# Side-chain swaps in a minibinder for a Se/S carrier-like protein

The target is a putative Se/S carrier protein-like domain-containing protein from Clostridia.

Target sequence: MEKEFYVIAFESTHYAIMIEKKLKEKYNIQTIPTPREITASCGLSIKFEGEILEDIKNELIYQKSDMNLLNIYRIIRVGNKKEAEKINWR

Starting minibinder: HSLIAAKEEMRRKLYRILAEVDELARRNPDEEAQYFAQAVRDLANRIYREVEKADSGSEIKEVKELLEFLERFAKSFAEWISQ

Backbone model:
Amino acid sequence: MEKEFYVIAFESTHYAIMIEKKLKEKYNIQTIPTPREITASCGLSIKFEGEILEDIKNELIYQKSDMNLLNIYRIIRVGNKKEAEKINWR
Amino acid sequence: HSLIAAKEEMRRKLYRILAEVDELARRNPDEEAQYFAQAVRDLANRIYREVEKADSGSEIKEVKELLEFLERFAKSFAEWISQ
Repeated sequence: MEKEFYVIAFESTHYAIMIEKKLKEKYNIQTIPTPREITASCGLSIKFEGEILEDIKNELIYQKSDMNLLNIYRIIRVGNKKEAEKINWR
Repeated sequence: HSLIAAKEEMRRKLYRILAEVDELARRNPDEEAQYFAQAVRDLANRIYREVEKADSGSEIKEVKELLEFLERFAKSFAEWISQ
């Protein structure tokens, strides 16, 4: 298990699938269940590695994505627990 | 292709995905594996209901896109188990 990774969490399943479809064409991403440490209405999240964080932010801005429908979180493993930190992506 | 044939193919894919997820979950009893497996099952069951309701070519196309997404999600589970 990685010590650090990033996720996009969503407020709707349709939005998650739409964004996944766009991102998978350009970036190395994985769909995972939303980490339990994150409060979001949709149980689907997109996992990616930090090296593409700025690229992901720029893509979401270009797509004019709604902050009310998605957020980016940094997930870090501390011992046996995960911690989530919301990232300012705009 | 007929709507009946398209739906049957999608049902077979859903059944295969669920069987694979169930086998992986059986072999990996930890809480995180069970959580991931259940998320895949929940989505598969939602897609199954969409397959049953689809009544036009455009609806079938939409459900096929959902099923393709589910295939990637199930692959992500298999990869997560393997790490």

All structures and binding effects described here were predicted by computer, not measured.

1. The binder with F36L and S76R was predicted to be a far weaker hit than the starting design, which remained the template. Its F36, on helix 2, had rested against the target's I32 and P33, while S76, on helix 3, hydrogen-bonded to the target's T31 backbone. The variant could not be placed reliably, so the loss could have come from either the missing ring or the much longer arginine.

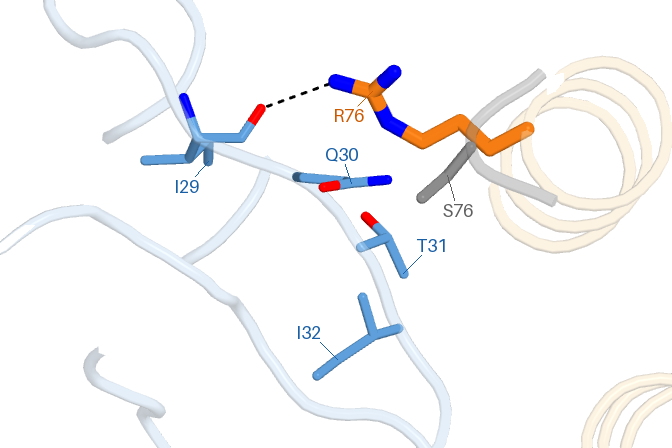
S76R near the target's I29, Q30, T31 and I32, with the old side chain gray, the new one orange and target residues blue. Dashes in these pictures mark polar contacts in a single prediction; the description keeps to bonds found in a majority of the models.

2. Swapping in R72E and E79L gave a predicted regression from the template. On helix 3, R72 had formed a salt bridge with the target's E20, though it also lay against the like-charged K24. E72 gave up that bridge and only grazed K24. Position 79 lost a faint contact with the target's Q30, and the binder's R46 stopped leaning on the target's T13.

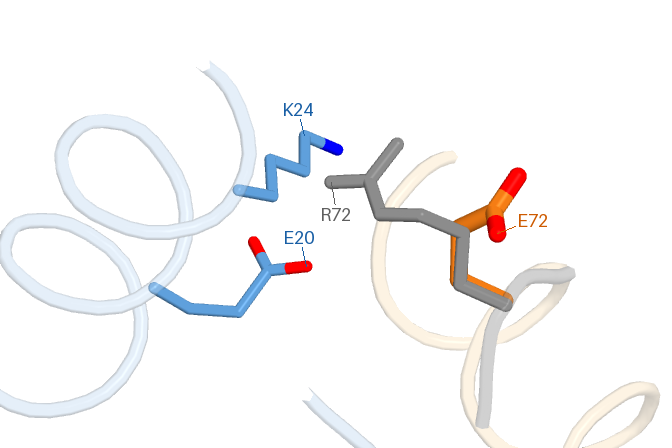
R72E beside the target's E20 and K24.

3. Per the model, F36M with E65F probably impaired recognition of the target severely. The swaps removed the ring beside the target's I32 and P33, along with the charge on helix 3 that paired with its K21. No dependable bound structure emerged to show which mattered more.

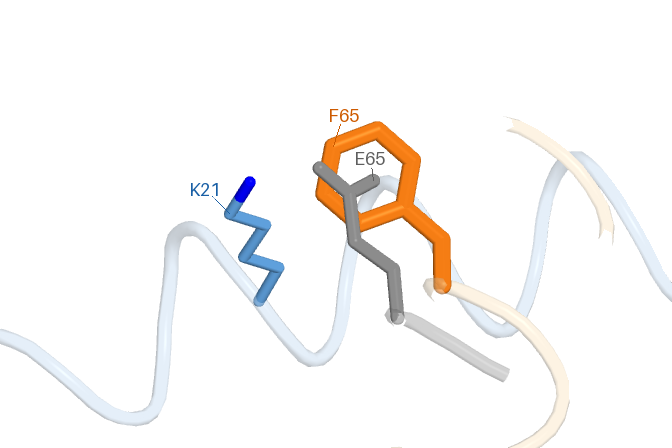
E65F next to the target's K21.

4. In the prediction, R72A with E79D seemed to hurt binding. Alanine could not replace the salt bridge to the target's E20, and neither new residue kept a lasting hold on the target. A new contact between the binder's L43 and the target's L44 apparently did not compensate.

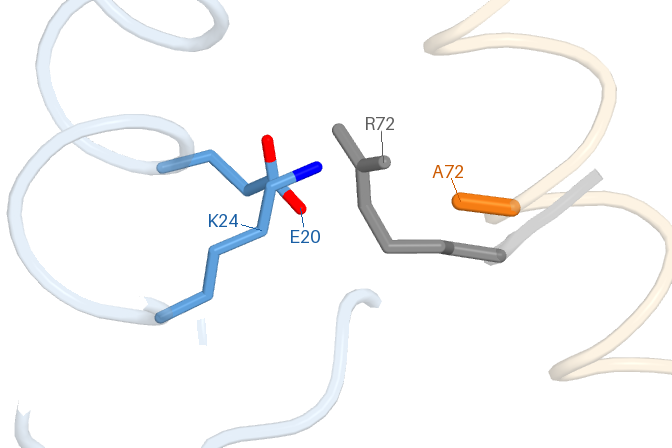
R72A with the target's E20 and K24.

5. Following E32P, F69Y and S76Y, predicted binding was sharply reduced, and the binder's position became uncertain. E32 had paired with the target's R36, F69 had sat among its I17, E20, T31 and L44, and S76 had bonded to its backbone. Proline can disrupt a helix and both tyrosines added bulk, so there were several plausible causes.

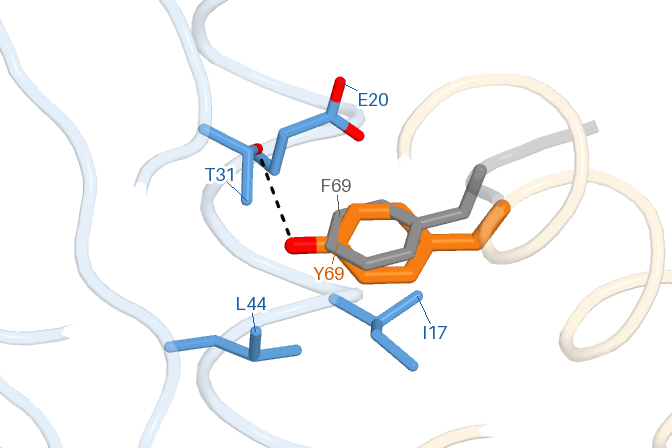
F69Y among the target's I17, E20, T31 and L44.

6. Against the target, the E62Y and R72D variant was predicted to perform better than the template, and replaced it. D72 formed a salt bridge with the target's K24, which the longer glutamate had not managed, despite lying near the negative E20. On helix 3, Y62 brushed the target's H14, where E62 had made no lasting contact. The binder's L43, L66 and F69 also gained contacts with the target's L44, I17 and A16, respectively. The switch of charge partner may have helped, but neither swap was tested alone.

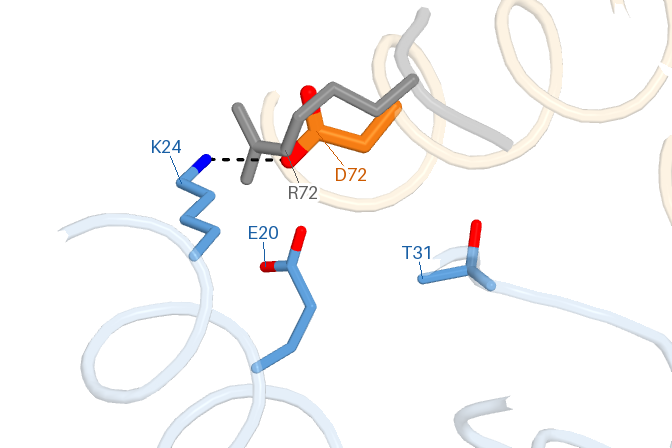
R72D with the target's E20, K24 and T31.

7. The binder with Y35W and L43I, both on helix 2, was a much weaker predicted hit than the template. Y35 had lain against the target's P33 and R36 and hydrogen-bonded to the T34 backbone. Tryptophan covered P33, T34 and P35 but lost both the bond and the R36 contact, suggesting that this loop suits tyrosine's shape and hydroxyl. I43 still touched the target's L44, while several helix 3 contacts fell away.

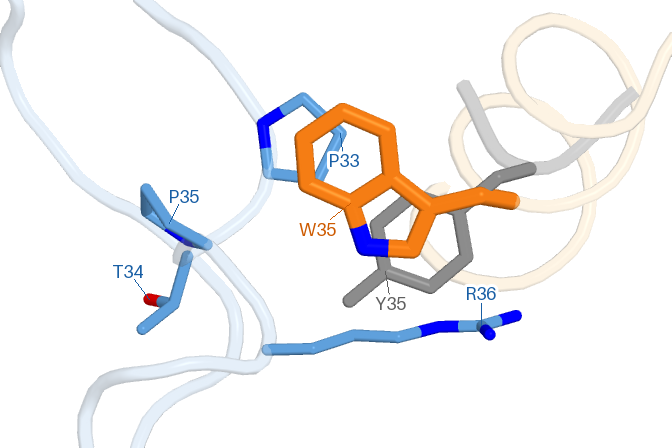
Y35W along the target's P33, T34, P35 and R36.

8. Pairing Y62F with L66V brought a computed step back from the template. F62 sat more firmly against the target's H14, and V66, on helix 3, still reached its I17, so the local contacts did not explain the result. Elsewhere, the binder's R46 and F69 lost packing against the target's T13 and A16.

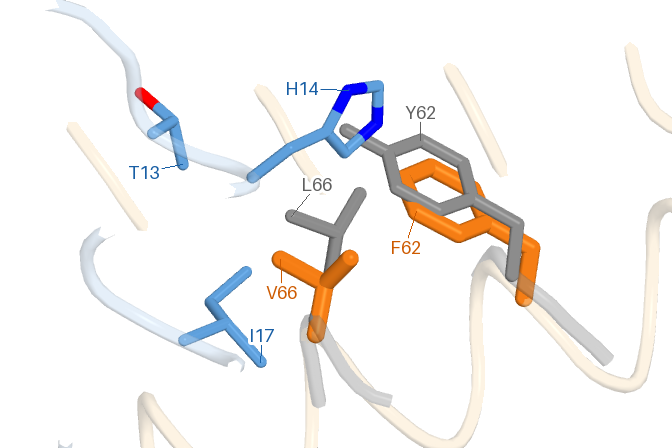
L66V and Y62F near the target's T13, H14 and I17.

9. According to the model, Y62N, F69K and D72S together probably did heavy damage to recognition. They removed the ring near the target's H14, put a charge into the largely nonpolar patch around its A16, I17 and L44, and took away the partner for its K24. With no trustworthy placement of the binder, these effects could not be separated.

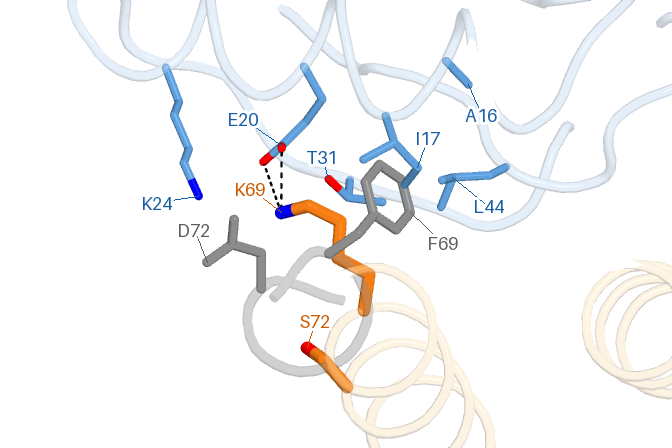
F69K and D72S with the target's A16, I17, E20, K24, T31 and L44.

10. The combination of A39V and R46Y seemed to help predicted binding, and became the template. On helix 2, V39 kept alanine's contact with the target's P33 and also reached G43. Y46 gave up arginine's hydrogen bond to the target's T13 but still lay against it. The binder's F36 and F69 lost contact with the target's I32 and A16, while D72 no longer sat close to its E20, possibly easing repulsion.

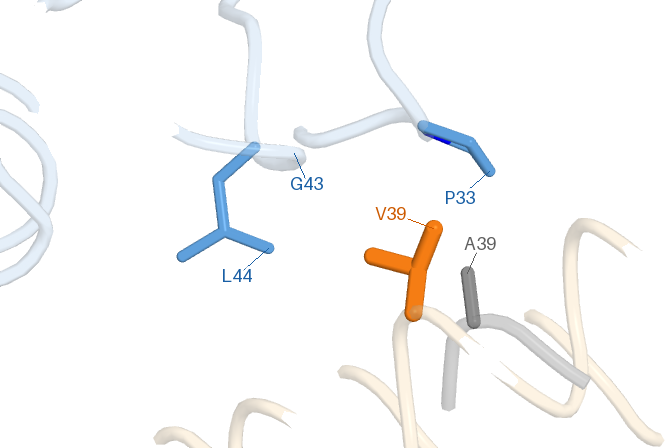
A39V near the target's P33, G43 and L44.

11. After V39A, L66A and F69T, modelled binding was enhanced, and this variant became the template. T69 gave up the ring's contacts with the target's T31 and L44, but stayed against I17 and E20 and hydrogen-bonded to E20. A66 still touched I17, and the binder's Y62 and E65 gained packing against the target's I17 and K21. Smaller side chains may have let helix 3 settle closer. Position 39 returned to alanine, touching only the target's P33, so valine was not essential.

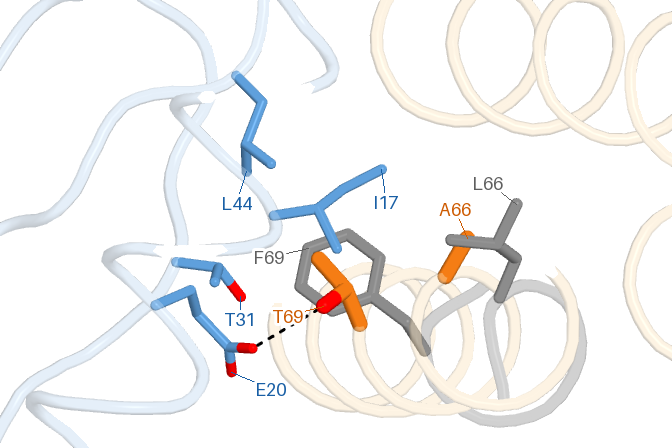
F69T and L66A with the target's I17, E20, T31 and L44.

12. The F36Q, Y46F and E68V variant was predicted to perform far worse than the template. Locally, little was lost: Q36 still met the target's P33, F46 added H14 to its contacts with T13 and I17, and position 68, on helix 3, still skimmed K24. However, the binder's A39 lost the target's P33, and Y62 and T69 both lost I17, hinting at a poorer overall fit.

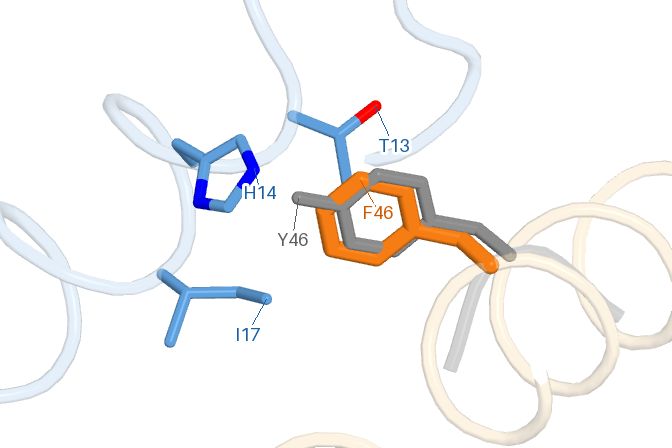
Y46F against the target's T13, H14 and I17.

13. The binder with F36H and E68L was a comparable predicted hit to the template, which was kept. H36 held the contact with the target's P33, and L68 remained at the fringe of its K24, though the binder's S76 lost a hydrogen bond to the target's T31. A flat ring may be what position 36 needs, since leucine, methionine and glutamine all appeared in much poorer variants, albeit alongside other swaps.

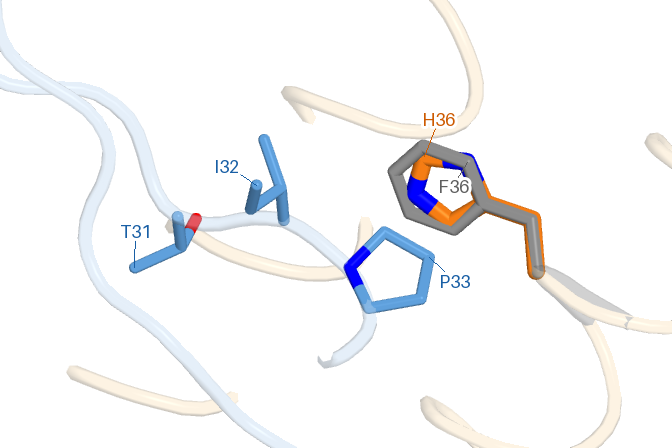
F36H beside the target's T31, I32 and P33.

14. Introducing E65W and F73L gave essentially no predicted change, so the template stayed. On helix 3, L73 kept phenylalanine's contacts with the target's T31, I32 and L44 but missed P33. W65 spread across the target's M18 and K21, and the binder's E68 gained a salt bridge with K24. These and other gains may have offset the loss of the binder's E31 bridge to the target's R36, and of hydrogen bonds from D72 and S76 to its T31.

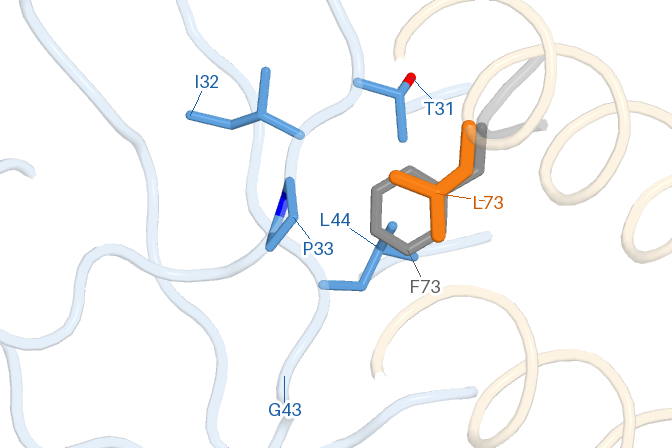
F73L among the target's T31, I32, P33, G43 and L44.

15. In the model, Y62F, E65D and F73Y probably impaired recognition. By now the template's Y62 hydrogen-bonded to the target's H14, which phenylalanine could not do. D65 gained a salt bridge with the target's K21, but the binder's K61 came near that same positive charge. Y73 kept the old contacts while bringing a hydroxyl into mostly nonpolar surroundings. The binder's T69 also lost the target's I17, and D72 lost its backbone bond to T31.

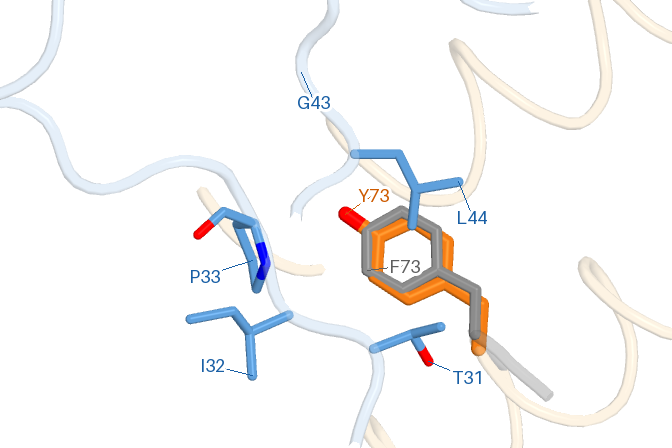
F73Y among the target's T31, I32, P33, G43 and L44.

16. The trio Y46Q, A66F and F73W seemed to hurt predicted binding badly. Q46 hydrogen-bonded to the target's T13 but lost I17, and F66 reached H14 and I17 as the binder's Y62 lost I17. W73 kept only the target's L44, suggesting that it was too large for the site. Farther off, the binder's E32 and Y35 lost their respective holds on the target's R36 and P33.

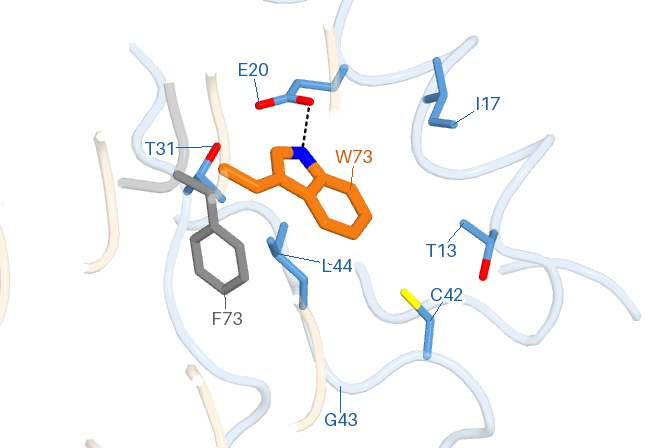
F73W with the target's T13, I17, E20, T31, C42, G43 and L44.

17. Following E32P and L43I, computed binding was greatly reduced, and no reliable complex was found. E32 had formed a salt bridge with the target's R36, whereas L43 only brushed its T13 and L44. Proline and beta-branched isoleucine are both less suited to a helix than the residues they replaced, so helix 2 may have suffered as well.

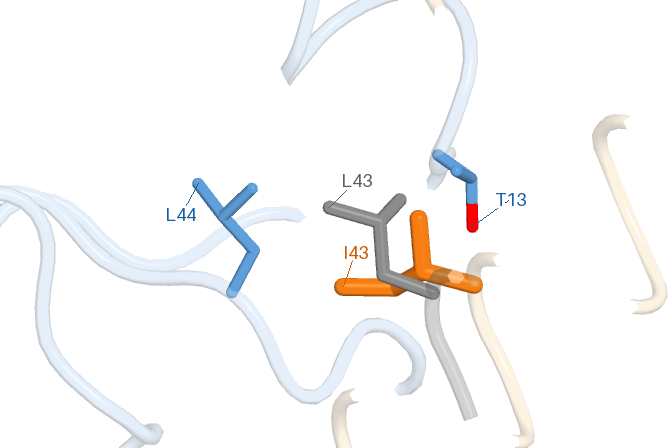
L43I near the target's T13 and L44.

The best design was the template from variant 11, carrying R46Y, E62Y, L66A, F69T and R72D. It had a confidently modelled interface and was predicted to bind far better than the starting design.

Final minibinder: HSLIAAKEEMRRKLYRILAEVDELARRNPDEEAQYFAQAVRDLANYIYREVEKADSGSEIKYVKEALETLEDFAKSFAEWISQ

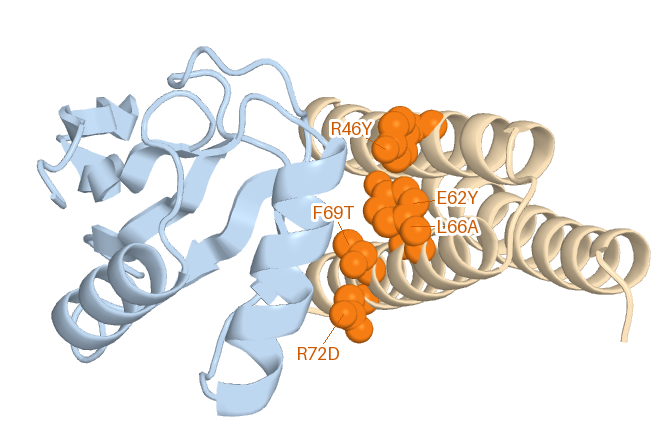
The final complex, with the target pale blue, the binder pale orange and side chains that differ from the start as orange spheres.

Because the swaps came in groups, what this target wants is an inference from whole variants. On binder helix 2, the predictions favor acidic E31 and E32 facing the target's R36, and Y35 bonding to its T34 backbone. They also favor a ring at 36 and a small nonpolar residue at 39 against the target's P33, with Y46 over its T13 and I17.

On helix 3, they favor Y62 against the target's H14 and I17, compact A66 and T69 beside its I17, and a hydrogen bond from T69 to its E20. A short acid at 72 suits the target's K24, and small, polar S76 suits its T31. Position 73 appears to need a nonpolar side chain no larger than phenylalanine against the target's T31, I32 and L44, while 65 and 68 look more tolerant.

The predictions argue against proline at binder position 32, tryptophan at 35 or 73, isoleucine at 43, lysine at 69, bulky residues at 76, and removing the hydroxyl from Y62.